Substitutions in a minibinder against a universal stress protein

The target was a universal stress protein, or possibly one domain of it, and the binder was a 94-residue miniprotein.

Target sequence: MVLKYSQIIVAVDGSKESRWAFQKAVGIAERNNASLNLVNIIDTRSYAAVEAYDRSIAERAQKFAEELLTEYKQEAEEAGLQNVNIIVEYGSPKTMISRDLSKKISADLIICGATGLNKVERFLIGSVSENIVRSANCDVLVVRTPEDKE

Starting binder: EYVSLSDLLKGKKTKKIKLPLDEDGDDTQYYKLVVKDDKLIIYISEDENFTIDNFDEILVLNLPKYEDDGIKIKSKSDIDEEIIKKIIKRFVLR

Folding the sequences together gives this model.
């Protein structure tokens, strides 16, 4: 097997589709002996007004993200991956993944779900995933949970 | 049968690919291709009649710089069915 990828980003937000994306990412990382970077972006645009009322909301978002990614990291390590990293960042998910973070770690593959936590209809693609497809300078894999496979 | 490369690269036609399954026979998938803005976009679905807005997976490659295990795609003219099937098999197989 020829090793193509060395640094893979998978975007994880706790949704069923990001869970599916993670499972695909584990298999791809194993076949490539790649580092898997589990990324959650806490959207600062959503928290600006809320932080004026309750600063603990950002702290709870951070803790949720760290716990989620730690659980996924353990699962990936149990599947045999040796280089799994957790990354929690604050910013705009639309640009942080495709531009800032991917360049910082020299990612050569980004894996994400078609939609995030607010999935409404199966045939919609989320604005974050759409931006990643348009703007990323590396390969991108977008996955959608099969409707009937659950 | 025969599908023109031009129609395939515009997402108008669907091609079939068979992928290995773990236990019980073949995993038949279908794909459509779109080339736009120096990107090759591969839409994949288990439904033969899918449209590009009802896909299971999308794979996006940056054409001018794509190189993968002896596969080099520098332009639209380098794209053929066997290269696409080889690429898809690497991402769909677990």
């Amino acid at each position: 097997m020829v090793l193509k990828y060395s640094q893979i980003i998978v975007a994880v937000d706790g949704s069923k589709e990001s869970r599916w994306a993670f499972q695909k990412a584990v298999g791809i990382a194993e076949r490539n002996n790649a580092s898997l970077n589990l990324v959650n972006i806490i959207d600062t645009r959503s928290y600006a007004a809320v932080e004026a009322y309750d600063r603990s909301i950002a702290e709870r978002a951070q803790k949720f993200a760290e716990e989620l990614l730690t659980e996924y990291k353990q699962e990936a390590e149990e599947a045999g991956l040796q280089n799994v990293n957790i990354i929690v960042e604050y910013g705009s998910p639309k640009t942080m993944i495709s531009r800032d973070l991917s360049k910082k770690i020299s990612a050569d593959l980004i894996i994400c779900g078609a939609t995030g936590l607010n999935k409404v209809e199966r045939f919609l693609i989320g604005s974050v995933s759409e931006n990643i497809v348009r703007s990323a300078n590396c390969d991108v894999l977008v996955v959608r949970t099969p409707e009937d496979k659950e | 049968e025969y599908v023109s490369l031009s129609d395939l690269l515009k997402g108008k036609k669907t091609k079939k690919i068979k992928l290995p399954l773990d236990e019980d026979g073949d995993d038949t998938q279908y794909y459509k291709l779109v080339v736009k803005d120096d990107k090759l976009i591969i839409y994949i679905s288990e439904d033969e009649n899918f449209t590009i807005d009802n896909f299971d997976e999308i794979l996006v490659l940056n054409l001018p710089k794509y190189e993968d295990d002896g596969i080099k795609i520098k332009s639209k003219s380098d794209i053929d069915e066997e290269i696409i099937k080889k690429i898809i098999k690497r991402f769909v197989l677990r």

The site centred on the target strand running from D139 to R144, with neighbouring helices, loops and the N-terminal segment. In the starting model, binder strand 4 paired with that strand through backbone hydrogen bonds from D56, I58 and V60, while binder F91 in helix 2 rested against target Y5 and L109.

All structures and binding effects here were predicted by computation, and none was measured. Each mutant was made from the best design so far, the incumbent, and compared with it. Substitutions always refer to the binder.

1. With K74Q, predicted affinity fell sharply. Binder K74 sat in a loop with no lasting contact to the target, and the mutant could not be placed on the target with confidence. The substitution removed a positive charge but no identified interaction, so the contacts did not explain the result. The starting design remained the incumbent.

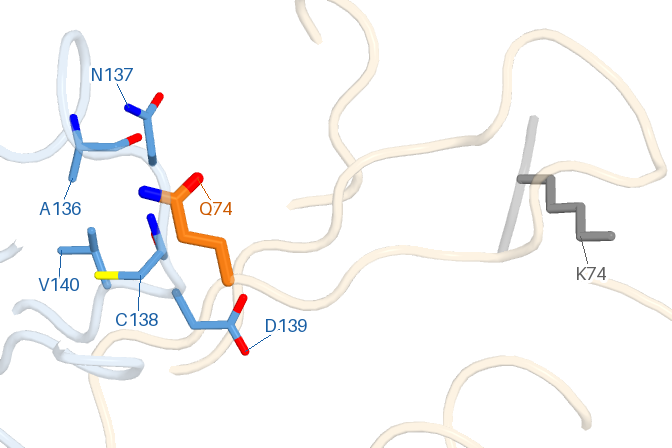
K74Q with target residues A136 to V140, showing the old side chain in gray, the new one in orange and the target's residues in blue. Only one of the repeated predictions is pictured each time, with dashes for its possible hydrogen bonds; a bond that most other predictions lack is treated as absent in the text.

2. V60G and F91W together were predicted to destabilize the complex severely, leaving no reliable binding arrangement. Binder V60 had lain against target V133 and V140 and shared a backbone hydrogen bond with V140. Glycine offers no side chain for that hydrophobic surface and tends to weaken strands. Tryptophan may also have been too bulky for F91's place beside target Y5 and L109. Either could have been responsible, and neither was kept.

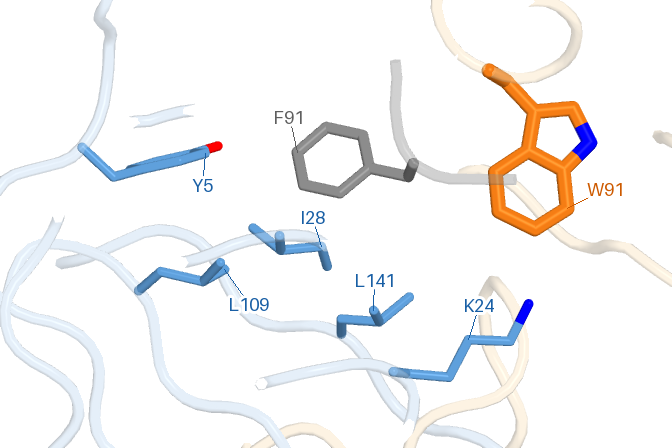
F91W with target Y5, K24, I28, L109 and L141.

3. E57L with D69Q left predicted affinity about unchanged. In strand 4, leucine gave up E57's salt bridge to target K24, kept the contact with L141 and added V143. In a loop, Q69 met target M1, where D69 had only grazed V2. The binder's N-terminus gained contacts with target V120 and S127, while binder N62, Y66 and E67 lost theirs with target C138 and K4. The gains may simply have balanced the losses, and the incumbent stayed.

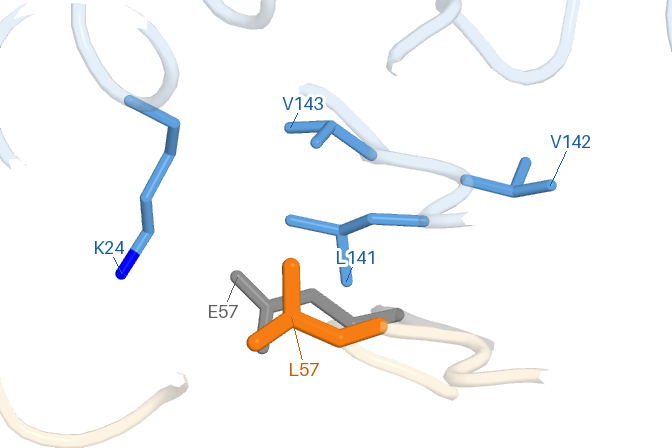
E57L with target K24, L141, V142 and V143.

4. The predicted effect of N54L plus E67V was strongly negative. Binder N54, in a loop, had only brushed target R122 and R144, and E67 in strand 5 had hydrogen-bonded through its backbone to target K4. No dependable model of the mutant complex emerged. Both substitutions replaced polar side chains with hydrophobic ones near basic target residues, which may have been a poor match, but the contacts gave no firm explanation. Both were dropped.

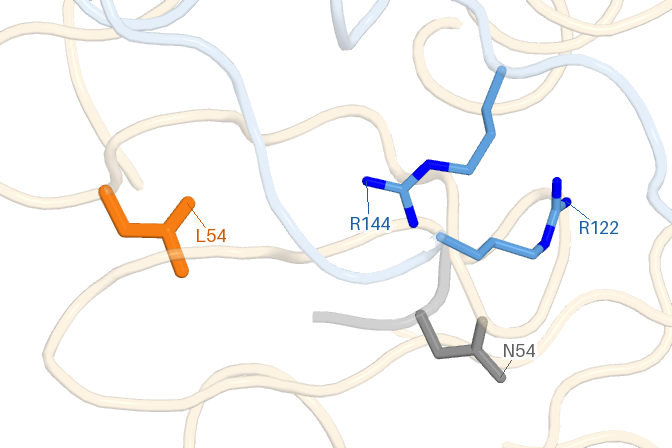
N54L with target R122 and R144.

5. Predicted affinity rose with D53Y. The loop aspartate had been at the fringe of target F123 and R144, whereas tyrosine settled against F123 and made a backbone hydrogen bond to R144. An aromatic ring probably suited the phenylalanine better than a small charged group had. Elsewhere, binder L5 gained a hydrogen bond to target E130, and binder Y66 moved from target K4 to L3 and D139, although binder N62 and E67 lost hydrogen bonds. This mutant became the incumbent.

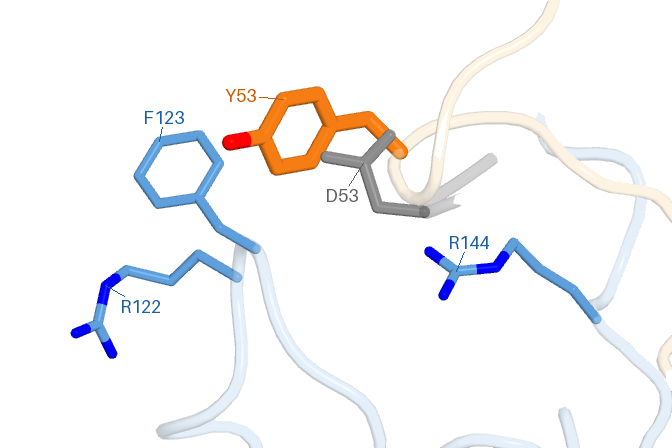
D53Y with target R122, F123 and R144.

6. Combining K10N with R90V was expected to reduce affinity greatly. Binder K10 was a loop residue without a persistent target contact, while R90 in helix 2 had both leaned on target Y5 and hydrogen-bonded to it. Valine cannot make that kind of side-chain hydrogen bond, but the mutant's placement was too uncertain to show what had happened, and the loss could not be assigned to either substitution. The pair was discarded.

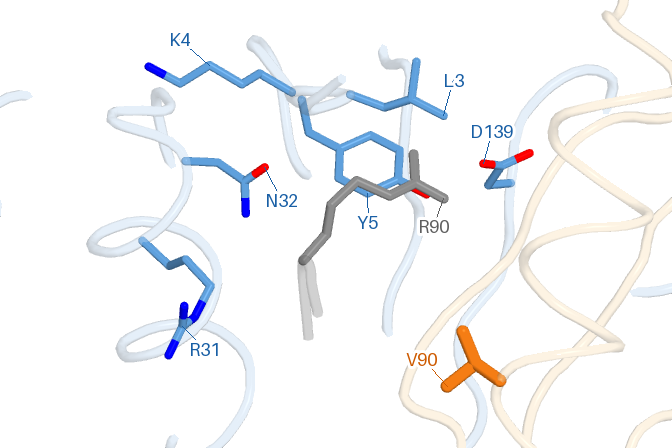
R90V with target L3, K4, Y5, R31, N32 and D139.

7. R90K and F91Y lowered predicted affinity steeply, again without a trustworthy model of the complex. In the incumbent, binder F91 was surrounded by target Y5, I28, L109 and L141. A tyrosine hydroxyl might have been hard to accommodate in such nonpolar surroundings, and lysine might not have reproduced R90's interactions with target Y5. Despite looking conservative, the pair did not displace the incumbent.

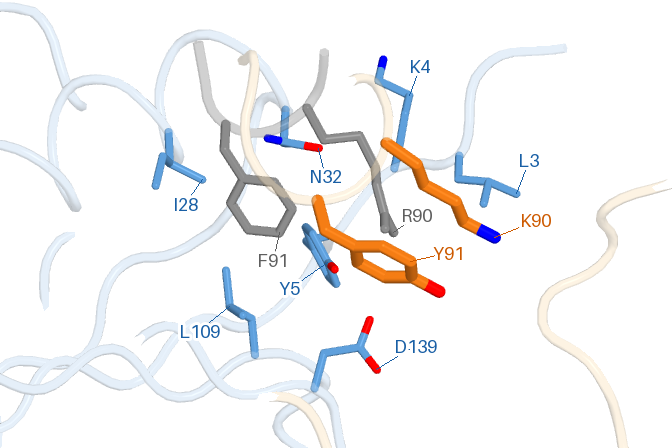
F91Y and R90K with target L3, K4, Y5, I28, N32, L109 and D139.

8. S4E was predicted to destabilize the complex by a wide margin. Binder S4, just before helix 1, had made a backbone hydrogen bond to target E130, but the glutamate lay against target L124 instead. Binder L5 lost its hold on target E130 and V133, and new contacts from binder E1 and Y2 to target S127 and V120 evidently did not compensate. The larger side chain, perhaps also repelled by E130, seemed to have displaced this end of the binder. Serine was retained.

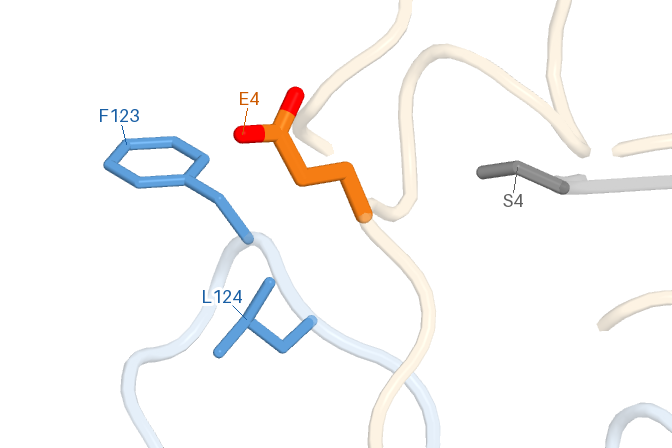
S4E with target F123 and L124.

9. For F55W with L61K, the predicted effect was negative. The loop tryptophan preserved F55's contacts with target I125 and R144 and added a backbone hydrogen bond to R144. In strand 4, K61 stayed against target D139 and formed a salt bridge with it. However, the binder shifted, and its L5 came away from target I125 and E130. That loss may have outweighed the attractive local additions, and neither substitution went forward.

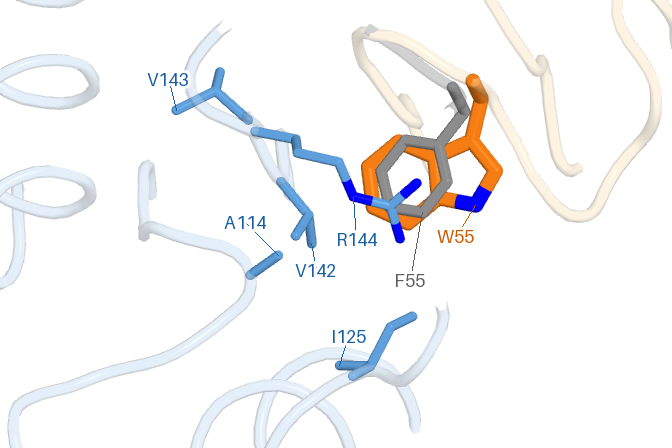
F55W with target A114, I125, V142, V143 and R144.

10. S4H brought a large drop in predicted affinity. Serine's backbone had been hydrogen-bonded to target E130, and with histidine the binder had no well-defined position on the target. Since a largely neutral replacement had now fared as poorly as an acidic one, limited room was a likelier common cause than charge alone. The incumbent stood.

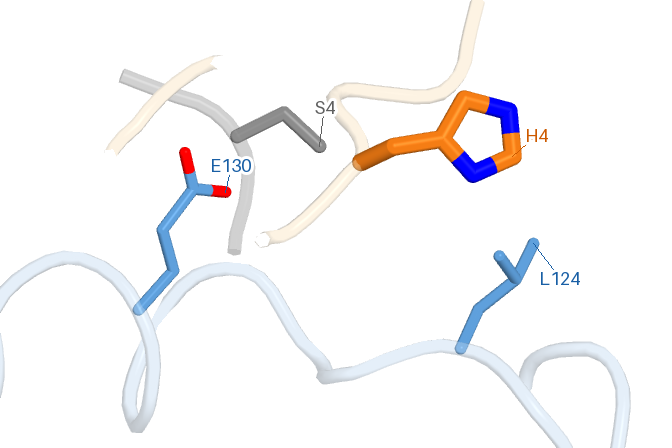
S4H with target L124 and E130.

11. Y53F together with R90V was expected to enhance affinity. Binder F53 kept the contact with target F123 and the backbone hydrogen bond to R144, so the hydroxyl appeared dispensable. V90 gave up arginine's interactions with target Y5, but sat against L3 and made a backbone hydrogen bond to R31. Binder Y66 and I87 also reached target M1, with I87 touching L3 as well, suggesting a closer hydrophobic fit around the target's N-terminus. Valine at 90 was therefore not harmful in every setting, despite mutant 6. Both substitutions entered the incumbent.

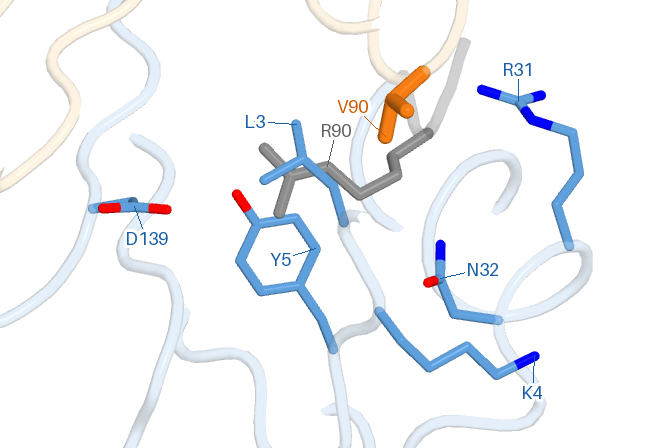
R90V with target L3, K4, Y5, R31, N32 and D139.

12. K65M and I71S were jointly predicted to stabilize the complex, although each gave up a contact. In strand 5, K65's salt bridge with target D139 gave way to a methionine that only skimmed target L3. In strand 6, serine lost I71's contact with target M1. Binder Y66 then traded its contacts with target M1 and L3 for a backbone pairing with V2, while binder D68 hydrogen-bonded to the backbone of M1 and binder I73 nestled against that residue. Binder N62 lost a contact with target N137. The benefit plausibly came from reseating the target's N-terminus, and both substitutions were carried forward.

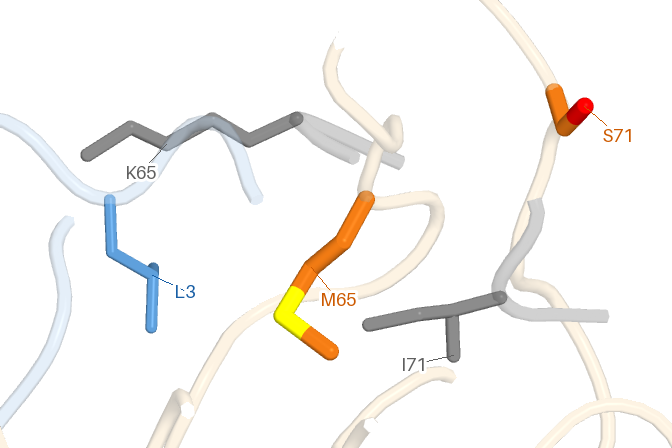
K65M and I71S with target L3.

13. Predicted affinity fell heavily with I58P and K89Y, and the binding arrangement became uncertain. Binder I58 had paired with the backbone of target V142 in the middle of strand 4, whereas K89 in helix 2 had hardly reached target R31. Proline lacks an amide hydrogen and distorts strands, making it the natural suspect, though it was not tested alone. The mutant was set aside.

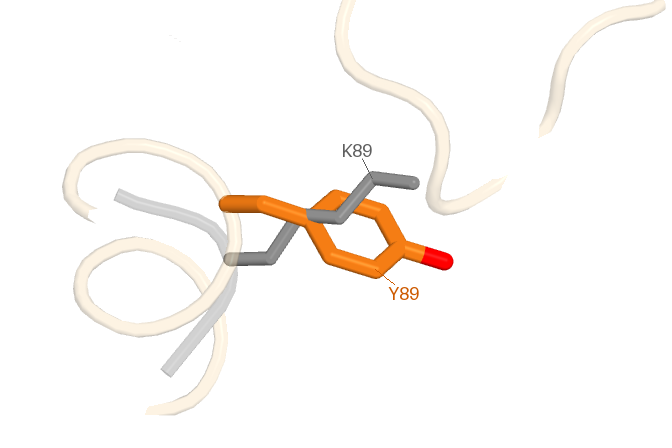
Close-up of K89Y, with no target residue near enough to be drawn.

14. The reversion F53Y had an essentially neutral predicted effect. Tyrosine kept the contact with target F123 but not the one F53 now made with L124. Binder I87 lost touch with target M1, and binder L93 lost its hydrogen bond to target R31. Either ring seemed adequate here, hinting that mutant 11 had owed more to R90V, although the background had since changed. Phenylalanine stayed.

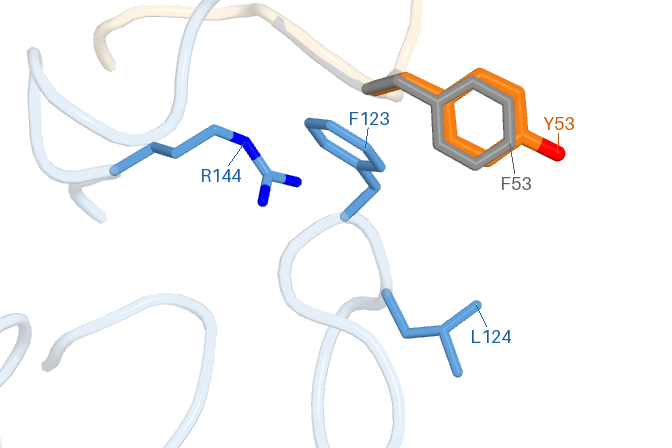
F53Y with target F123, L124 and R144.

15. I58M plus I73V was expected to reduce affinity. Methionine maintained the backbone pairing with target V142 and added side-chain contact there, but the shorter valine in strand 6 scarcely reached target M1. Binder L5 also lost its interactions with target E130, and binder I52 separated from target I125. These losses may have exceeded the gain at V142, and both isoleucines were kept.

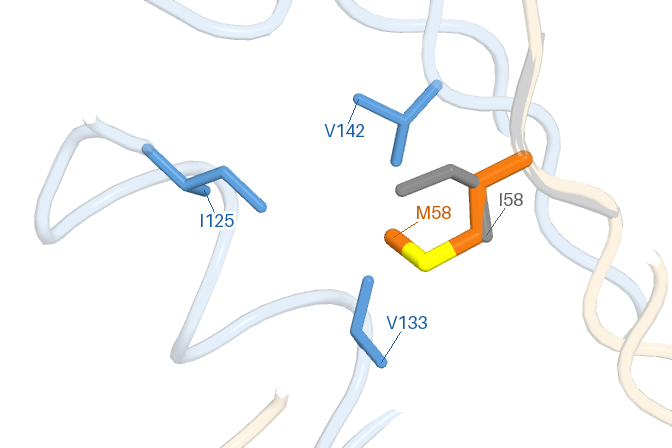
I58M with target I125, V133 and V142.

16. L5V with I58T had a strongly negative predicted effect and produced no credible model of the complex. Binder L5 in helix 1 had covered target I125, E130 and V133, with a backbone hydrogen bond to E130. Valine is shorter and less suited to helices. Threonine could in principle preserve I58's backbone pairing with target V142, but would put a hydroxyl near hydrophobic residues. Their effects could not be separated, and the incumbent was unchanged.

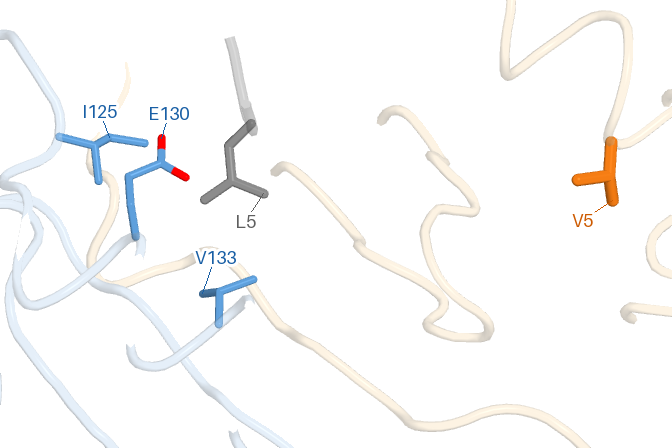
L5V with target I125, E130 and V133.

17. K74Q, now made in the current incumbent, caused no appreciable change in predicted affinity and was not adopted. Neither lysine nor glutamine engaged the target consistently from this loop. The steep fall in mutant 1 therefore probably reflected that earlier background or a fragile prediction, rather than a need for lysine.

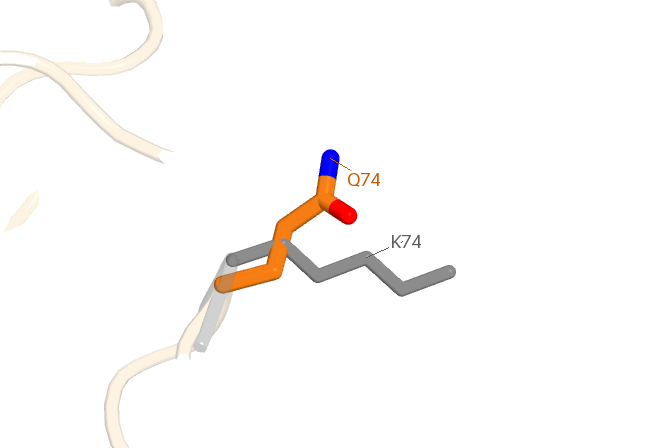
Close-up of K74Q, with no target residue within drawing range.

18. V92D was predicted to destabilize the complex. Valine, near the end of helix 2, had made a backbone hydrogen bond to target K24. Aspartate lost it and only brushed target K24 and R31, forming no salt bridge despite their positive charges. Binder K39, E57 and I58 gained contacts, but binder Y2 and L5 lost hydrogen bonds to target E130, and binder I52 left target I125. Aspartate's poor helix propensity may have contributed, and valine was retained.

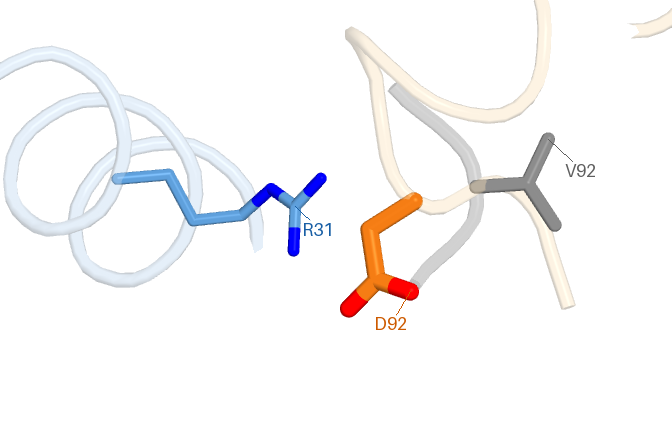
V92D with target R31.

The best design overall was mutant 12, which differed from the start by D53F, K65M, I71S and R90V. Its predicted affinity was far higher than the starting design's, and its interface was modelled with confidence.

Final binder: EYVSLSDLLKGKKTKKIKLPLDEDGDDTQYYKLVVKDDKLIIYISEDENFTIFNFDEILVLNLPMYEDDGSKIKSKSDIDEEIIKKIIKVFVLR

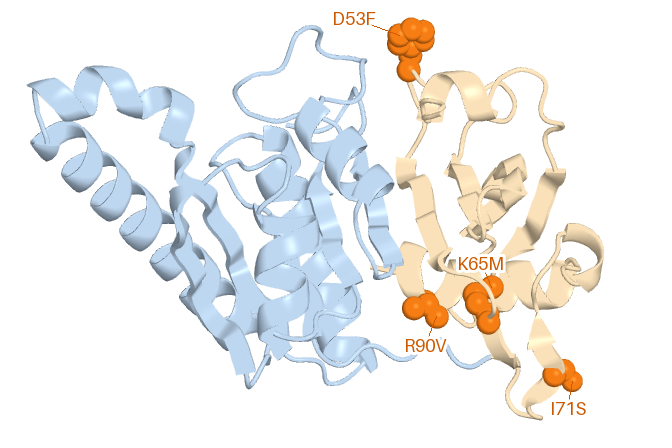
The whole final complex, with the target in pale blue, the binder in pale orange and side chains that differ from the start as orange spheres.

Taken together, the predictions favored a binder that paired along the target's strand and covered the hydrophobic patches around it. Binder D56, I58 and V60 supplied backbone hydrogen bonds to target R144, V142 and V140, with isoleucine and valine fitting the strand's nonpolar surroundings. An aromatic ring at binder position 53, either phenylalanine or tyrosine, suited target F123, and binder I52 and F55 covered target I125. The models also favored a small serine at binder position 4, followed by leucine against target I125, E130 and V133.

On the other side, the favored arrangement kept binder F91 against target Y5 and L109, and gathered nonpolar binder residues I73, I83, I87 and V90 around target M1, L3 and Y5. Binder Y66 paired with the backbone of target V2, and the backbone at the binder's C-terminus hydrogen-bonded to target K24 and R31.

The predictions argued against larger side chains at binder position 4 and aspartate at 92. Less firmly, since these came in pairs, they discouraged glycine or proline in strand 4, shortening binder L5 or I73, and replacing binder F91 with tyrosine or tryptophan. Salt bridges were a poor guide to predicted affinity, whereas loosening binder L5 from target E130 repeatedly accompanied a fall.